Antibody variants against a Priestia HPr family protein

The target is an HPr family phosphocarrier protein from Priestia: MSNIVSFNLAGSRLTLKEMTYLYKLTKTHGCKIFFYKDLEICNVAELTKLVPFTLTAKKTQETYVVVEGEDISAVTDKVSKLLEKQEQLASI

The starting antibody Fv, with VH and VL each numbered sequentially, is: VH: QVQLVQSGAEVKKPGASVKVSCKASGYTSLIYLDNWMRQAPGQGLEWMGWIAGVAGQTKYADKFQGRVTFTLDTSISTAYMELSRLRSDDTAVYYCARLGLGEPIEEYWGQGTLVTVSS VL: DVVMTQSPLSLPVTLGQPASISCRSSQSLLSDLGNTLLHWYLQKPGQSPQLLIYKVSNRASGVPDRFSGSGSGTDFTLKISRVEAEDVGVYYCMQSLGGRGTFGQGTKLEIK

Predicted complex (target, then binder):
Amino acid sequence: MSNIVSFNLAGSRLTLKEMTYLYKLTKTHGCKIFFYKDLEICNVAELTKLVPFTLTAKKTQETYVVVEGEDISAVTDKVSKLLEKQEQLASI
Amino acid sequence: QVQLVQSGAEVKKPGASVKVSCKASGYTSLIYLDNWMRQAPGQGLEWMGWIAGVAGQTKYADKFQGRVTFTLDTSISTAYMELSRLRSDDTAVYYCARLGLGEPIEEYWGQGTLVTVSS
Amino acid sequence: DVVMTQSPLSLPVTLGQPASISCRSSQSLLSDLGNTLLHWYLQKPGQSPQLLIYKVSNRASGVPDRFSGSGSGTDFTLKISRVEAEDVGVYYCMQSLGGRGTFGQGTKLEIK
Repeated sequence: MSNIVSFNLAGSRLTLKEMTYLYKLTKTHGCKIFFYKDLEICNVAELTKLVPFTLTAKKTQETYVVVEGEDISAVTDKVSKLLEKQEQLASI
Repeated sequence: QVQLVQSGAEVKKPGASVKVSCKASGYTSLIYLDNWMRQAPGQGLEWMGWIAGVAGQTKYADKFQGRVTFTLDTSISTAYMELSRLRSDDTAVYYCARLGLGEPIEEYWGQGTLVTVSS
Repeated sequence: DVVMTQSPLSLPVTLGQPASISCRSSQSLLSDLGNTLLHWYLQKPGQSPQLLIYKVSNRASGVPDRFSGSGSGTDFTLKISRVEAEDVGVYYCMQSLGGRGTFGQGTKLEIK
């Protein structure tokens, strides 16, 4: 019954505010959100570990945001829009 | 009771390809990767690469880049390793291993598949 | 390329005595998440390898507490406090930094 969707960050870096937003999504929608890089995962609920984990990503590393849960379409839409907004800001 | 079952032994000629399957049963987590290793007769373990369950991301050891391909068929819970342009020094037992990425770390190994490459 | 060097390569041990296996990496194995990505595997005769210790010192499920791992920087040690007959096999250290694996050469533990 669980579904999973992943998003490639493609070198984007999320702010602490955006990471906190993702954490709040897990609370309001009852899903899990993980960051995945190089065989390691970091639950978004562990912000003290997550910030250095995401900030040290090298250009050659791929970092994914992974959403897992039963009814995750609303969460995945919100994550998708968050990442689309990042691309727009980066291109300016 | 997670179980990984690999396809049977194969005998191949130089220049051919081999595709080894690895079927997982009893595993319910969606956050994992499947590692592939090999072991030549009388030798140590050699890492070949992995494929992640999420997004189908792959990583290949440099030695095998361009000759090996990993795939997943999630509908039948089966991973595949295909090695092309076989040489006699590719004779080995090939292993798949599923690594669960959450804590506590869990890793499950297939029984191994002997691939013999000879003329 | 991370090079993993084990010593000794052959380790005869008397039953009931302690055993120690060393593993050295050519560079630090510290990840961006703050883990040291050094693992130990055991391959018993005629069997597939099995994970023994992960991230330096964490025992995998079902591994007896007579097995312990330690180390820091580039130097790591697997210890068996009392060797039992079932401990016979080849021990490998393995690193996974950057999502790329490297095994050590293996240490064959035998009862003498």

The structures and binding effects described here, however plausible, are computed predictions and have not been measured.

The first mutant carries VL Ser31→Glu, replacing a CDR-L1 serine that hydrogen-bonds to the target's Glu40. Modeling suggests that the binder loses affinity, so the starting design remains the current lead. The mutant cannot be placed reliably on the target, but a longer, negatively charged side chain is probably a poor substitute for a small hydroxyl beside Glu40.

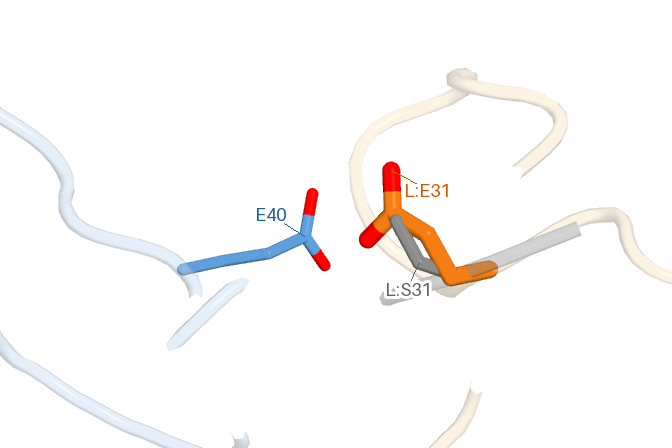
VL Ser31→Glu laid onto the earlier design's pose near target Glu40, with the old side chain gray, the new one orange and the target blue. Each close-up shows one of several predicted models, with close polar atoms joined by dashes; the text follows the consensus of the predictions, so the two can differ.

VH Leu30→Pro changes a CDR-H1 leucine that rests against target Ser2 and Ile4. The predicted hold on the target is neither tighter nor looser, and the swap is not kept. Proline touches target Glu68 instead. Elsewhere, VH Leu101 picks up target Leu39, while VH Lys59 loses its salt bridge to target Asp38, so gains and losses may roughly cancel.

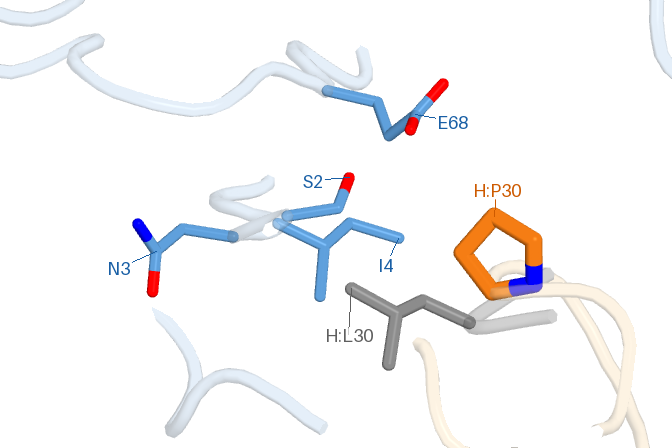
VH Leu30→Pro with target Ser2, Asn3, Ile4 and Glu68.

In CDR-H3, VH Leu101→Asp replaces a leucine lying against target Tyr36 and Ile41. We'd expect this mutant to bind far more weakly than the current lead. No dependable pose emerges. A likely explanation is that burying a carboxylate against these largely nonpolar side chains strips away its water and offers little in return.

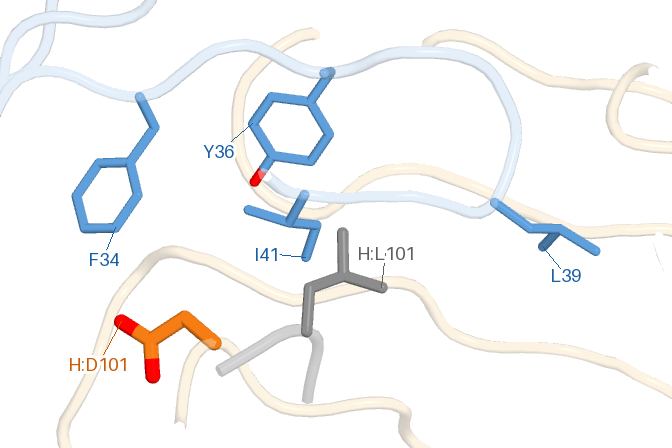
VH Leu101→Asp with target Phe34, Tyr36, Leu39 and Ile41.

VL Leu33→Lys alters a CDR-L1 residue nestled among target Glu40, Cys42, Lys49 and Phe53. Modeling points to a large loss of affinity and leaves the new contacts uncertain. Although lysine could in principle pair with Glu40, it probably covers Cys42 and Phe53 less well than leucine, and it may be repelled by Lys49.

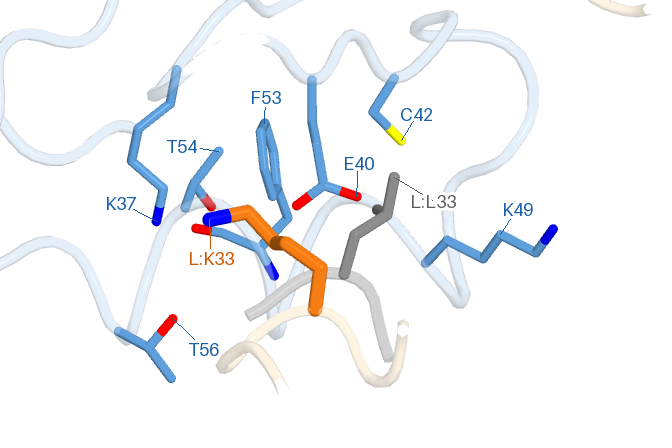
VL Leu33→Lys laid onto the earlier design's pose, among target residues including Glu40, Cys42, Lys49 and Phe53.

VH Leu101→Ala shortens the side chain that meets target Tyr36 and Ile41 to a methyl group. The computed effect is a looser hold, again without a trustworthy pose. Since alanine adds no charge, the result suggests that leucine's nonpolar bulk matters in its own right.

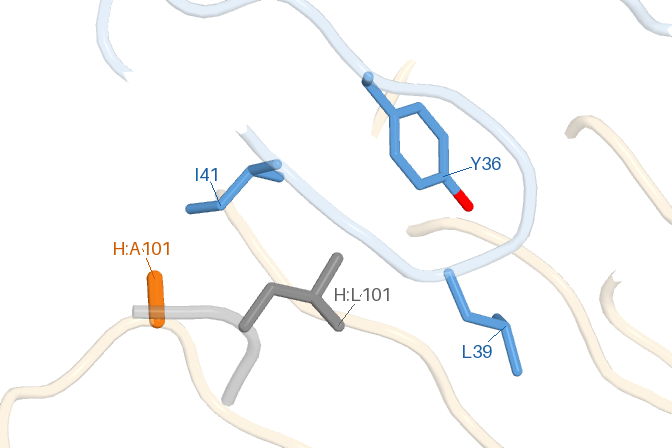
VH Leu101→Ala laid onto the earlier design's pose, with target Tyr36, Leu39 and Ile41.

VH Leu30→Arg puts a long, positive side chain where leucine touches target Ser2 and Ile4. Binding is expected to be on par with that of the current lead, which stays in place. Arginine keeps the Ile4 contact but not Ser2, and VL Asp32 no longer leans on target Thr56. The hydrocarbon stem of arginine may stand in for leucine well enough.

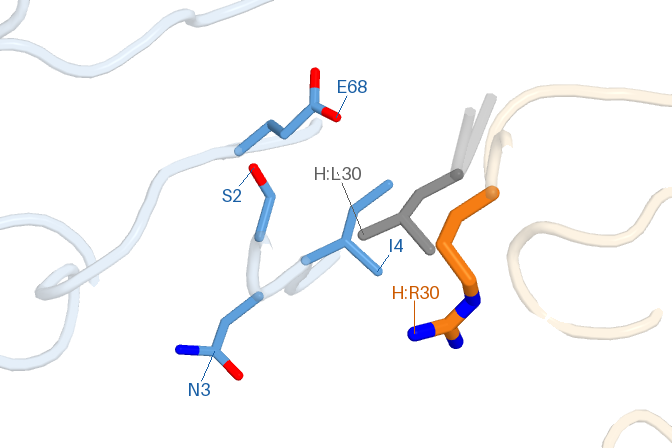
VH Leu30→Arg with target Ser2, Asn3, Ile4 and Glu68.

In CDR-H2, VH Val54→Phe enlarges a residue that sits against target Ile4 and Val66. Modeling suggests a large gain in affinity, and this mutant becomes the current lead. Phenylalanine keeps those contacts, reaches target Tyr36 and adds a backbone hydrogen bond with target Ser6. VH Ala55 now meets Tyr36 too, and VH Leu101 meets target Leu39. The ring probably fills a hydrophobic space that valine only partly occupies, helping nearby residues settle onto the target.

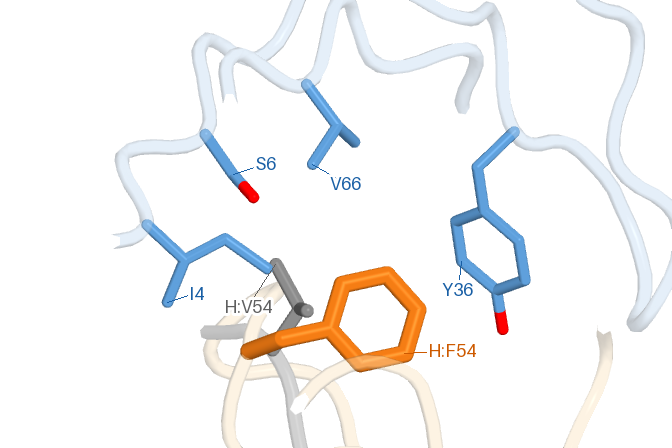
VH Val54→Phe with target Ile4, Ser6, Tyr36 and Val66.

With VH Phe54 carried forward, VH Ala55→Val changes its neighbor, which touches target Tyr36 and Tyr64. The predicted grip is about the same, so alanine stays. Valine contacts the same tyrosines, and VH Ile31 gains a contact with target Ile41. There seems to be room for a little more bulk here, but no clear reward for it.

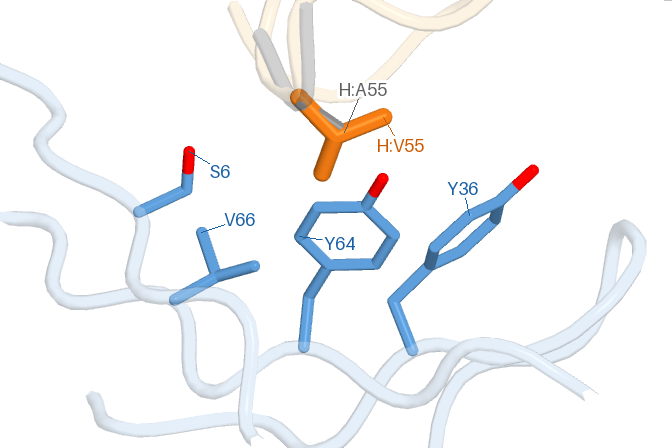
VH Ala55→Val with target Ser6, Tyr36, Tyr64 and Val66.

VL Ser31→Arg brings a positive charge to the position that hydrogen-bonds to target Glu40. For this mutant, we'd expect much weaker binding than the current lead's. Arginine does form salt bridges with target Asp38 and Glu40, but it also presses against the like-charged target Lys37, and the binder shifts. VH Ser29 and Ile31 find new contacts, while VH Leu30 leaves target Ser2 and Asn3, and VH Ala55 leaves target Tyr36. Taken with the glutamate result, this suggests a site suited to a small, neutral side chain.

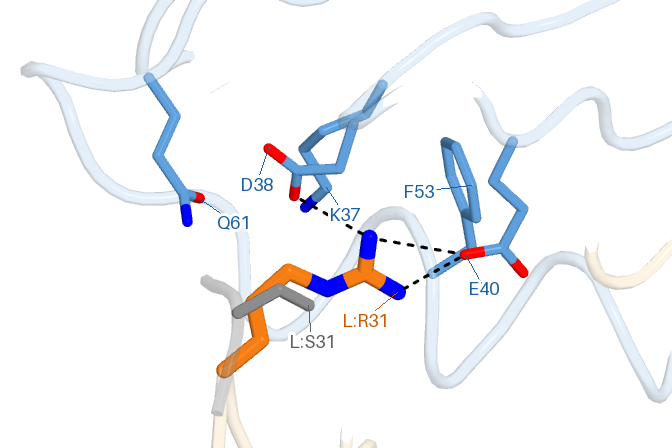
VL Ser31→Arg, with the old binder laid onto the new pose, near target Lys37, Asp38 and Glu40.

VH Leu101→Val trims the leucine that now spans target Tyr36, Leu39 and Ile41. In the model, affinity falls sharply. Valine reaches only Ile41. Despite new contacts in CDR-H1, VL Asp32 loses its packing against target Lys37, and VL Leu33 parts from target Cys42. All the swaps at this position point to a need for leucine's nonpolar reach, though the contacts don't establish why valine costs so much.

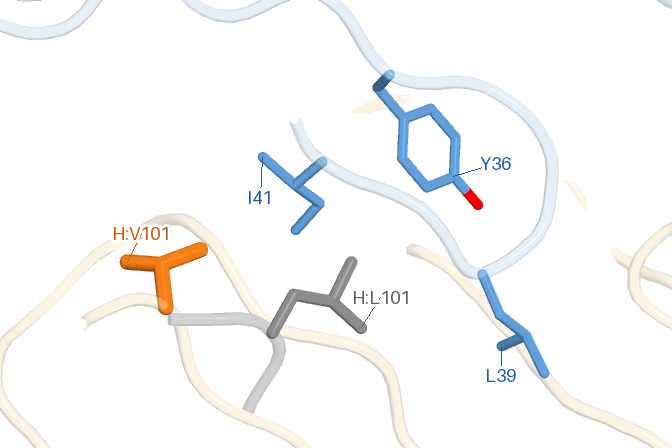
VH Leu101→Val with target Tyr36, Leu39 and Ile41.

In CDR-L3, VL Gly99→Lys adds a side chain where glycine only grazes target Asp38 and Leu39. The predicted result is a looser hold. Lysine lies against Asp38 without forming a salt bridge. VH Ala55 and Gln57 gain contacts, but VL Leu37 loses touch with target Glu40. The added bulk may disturb the light chain's fit without earning a charge pair.

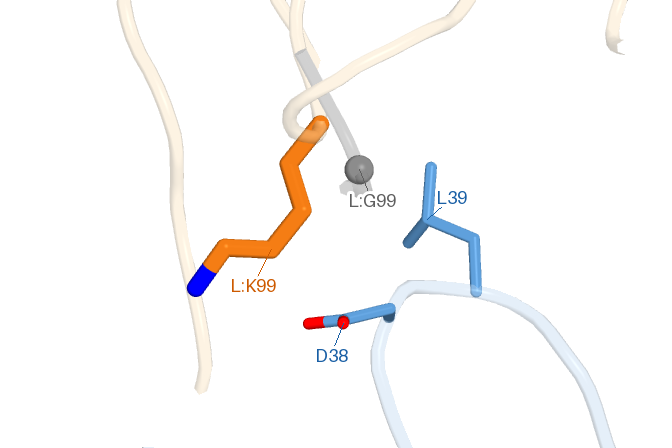
VL Gly99→Lys with target Asp38 and Leu39.

VH Phe54→Thr puts a small, polar residue at the position that contacts target Ile4, Tyr36 and Val66 and makes a backbone hydrogen bond with target Ser6. Expected binding is far weaker than the current lead's. Threonine merely brushes Ile4 and Ser6. VH Ala55 and Gln57 also lose their links to target Tyr36, and VH Leu101 loses target Leu39, supporting the idea that the ring helps seat its neighbors.

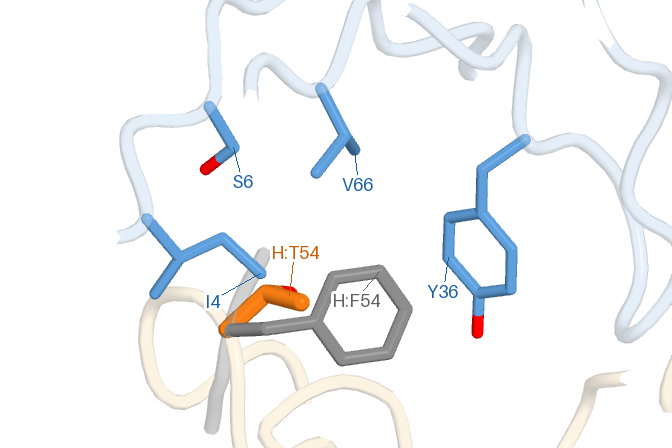
VH Phe54→Thr with target Ile4, Ser6, Tyr36 and Val66.

VL Leu33→Asn substitutes an amide for the leucine that, in the current lead, touches target Glu40, Cys42 and Phe53. Modeling suggests that affinity drops. Asparagine hydrogen-bonds to Glu40 and touches target Lys37, but gives up Cys42 and Phe53. VL Ser31 loses its own bond to Glu40, and VL Asp32 moves its salt bridge from target Lys37 to Lys58. As with lysine, a polar group seems unable to replace nonpolar cover here.

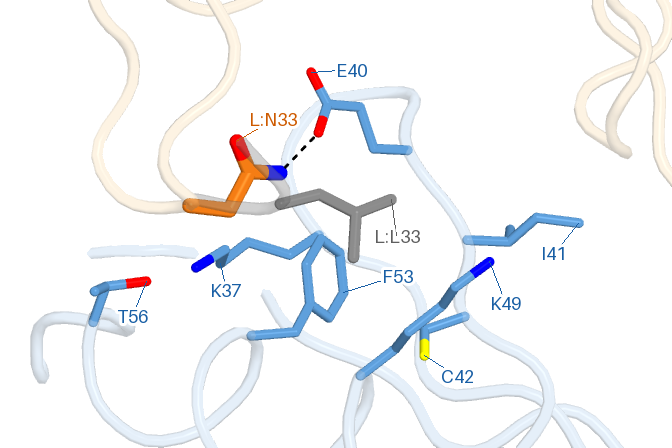
VL Leu33→Asn among target residues including Lys37, Glu40, Cys42 and Phe53.

VH Leu30→Ile moves the branch point of a side chain that now contacts target Ser2, Asn3, Ile4 and Glu68. The computed hold loosens. Isoleucine retains only Ile4 and Glu68. The lost contacts may matter, but proline and arginine also give up Ser2 in the starting design at no apparent cost, so the explanation is incomplete.

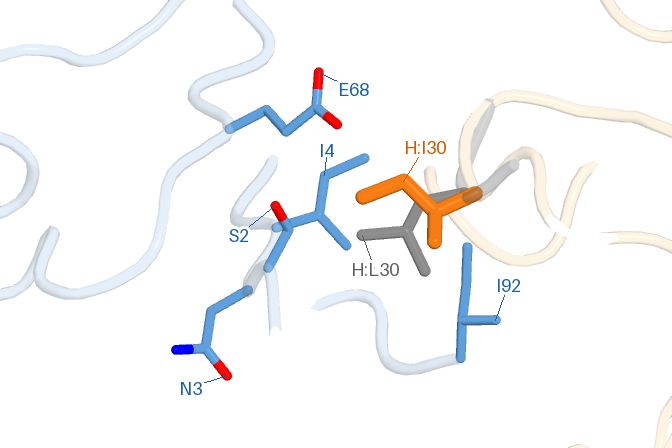
VH Leu30→Ile with target Ser2, Asn3, Ile4, Glu68 and Ile92.

VH Ala55→Phe places an aromatic ring where a methyl group meets target Tyr36 and Tyr64. We'd expect binding far below the current lead's. The ring still touches those tyrosines, but VH Phe54 loses its backbone hydrogen bond with target Ser6, and VH Gln57 comes away from Tyr64. Given that valine is tolerated, phenylalanine probably exceeds the available space and pushes on the loop.

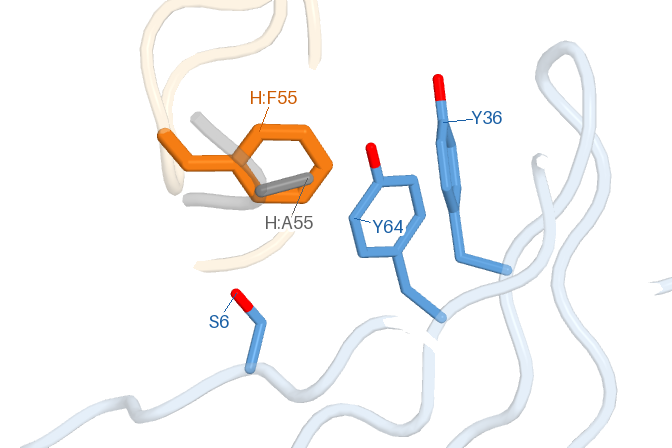
VH Ala55→Phe with target Ser6, Tyr36 and Tyr64.

VH Leu33→Val shortens a CDR-H1 residue that rests on target Leu39. Modeling suggests that the binder gains affinity, and this mutant becomes the current lead. Valine touches the same Leu39, so the contacts don't explain the gain. A more compact side chain with less freedom to lose on binding may simply fit more easily.

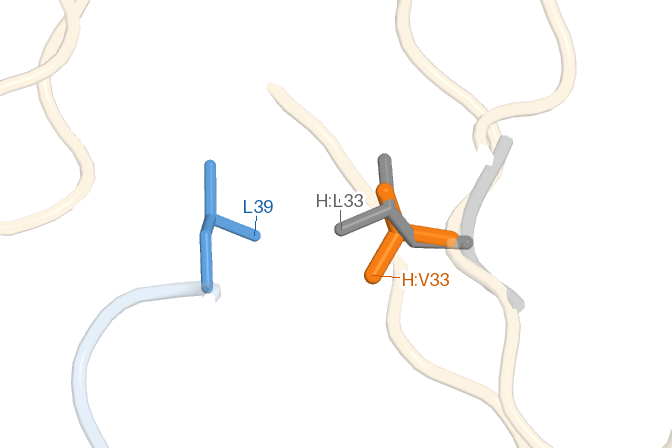
VH Leu33→Val with target Leu39.

The best design of the series combines VH Val54→Phe and VH Leu33→Val. Its interface is modeled with confidence, and it is predicted to bind far better than the starting design: VH: QVQLVQSGAEVKKPGASVKVSCKASGYTSLIYVDNWMRQAPGQGLEWMGWIAGFAGQTKYADKFQGRVTFTLDTSISTAYMELSRLRSDDTAVYYCARLGLGEPIEEYWGQGTLVTVSS VL: DVVMTQSPLSLPVTLGQPASISCRSSQSLLSDLGNTLLHWYLQKPGQSPQLLIYKVSNRASGVPDRFSGSGSGTDFTLKISRVEAEDVGVYYCMQSLGGRGTFGQGTKLEIK

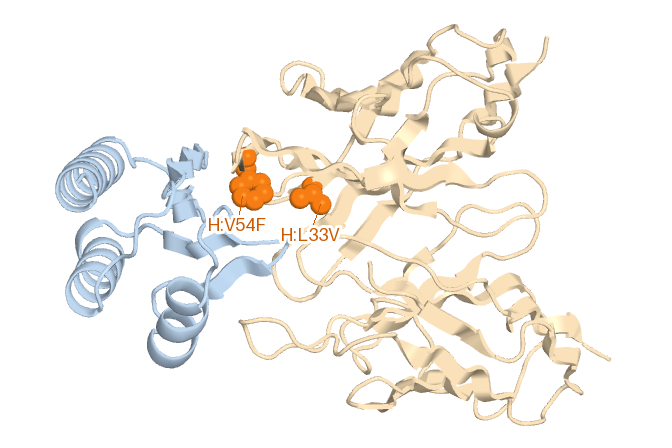
The whole final complex, with the target pale blue, the binder pale orange, and the side chains of VH Val33 and Phe54 as orange spheres.

Against this target, the predictions favor nonpolar side chains of closely matched size on the surface formed by its Ile4, Tyr36, Leu39, Ile41 and Val66. That means an aromatic ring at VH 54, leucine at VH 101, valine over leucine at VH 33, and a small residue such as alanine or valine at VH 55. VH 30 accepts proline or arginine in the starting design, although leucine is preferred to isoleucine once VH Phe54 is present. VH Ile31, Trp50 and Gln57 also contribute contacts, but no swap tests them.

In the light chain, the predictions favor leucine at VL 33 against target Cys42 and Phe53, and a small, neutral hydrogen-bonding residue at VL 31 beside target Glu40. VL Asn35 and Leu37 also meet Glu40, while salt bridges join VL Asp32 to target Lys37 and VH Lys59 to target Asp38. These positions are likewise untested.

The changes to avoid, by these predictions, are shrinking VH 54 or VH 101, putting polar or charged groups at VH 101 or VL 33, crowding VH 55 with a ring, and adding long, charged side chains at VL 31 or VL 99, even when the target offers an opposite charge nearby.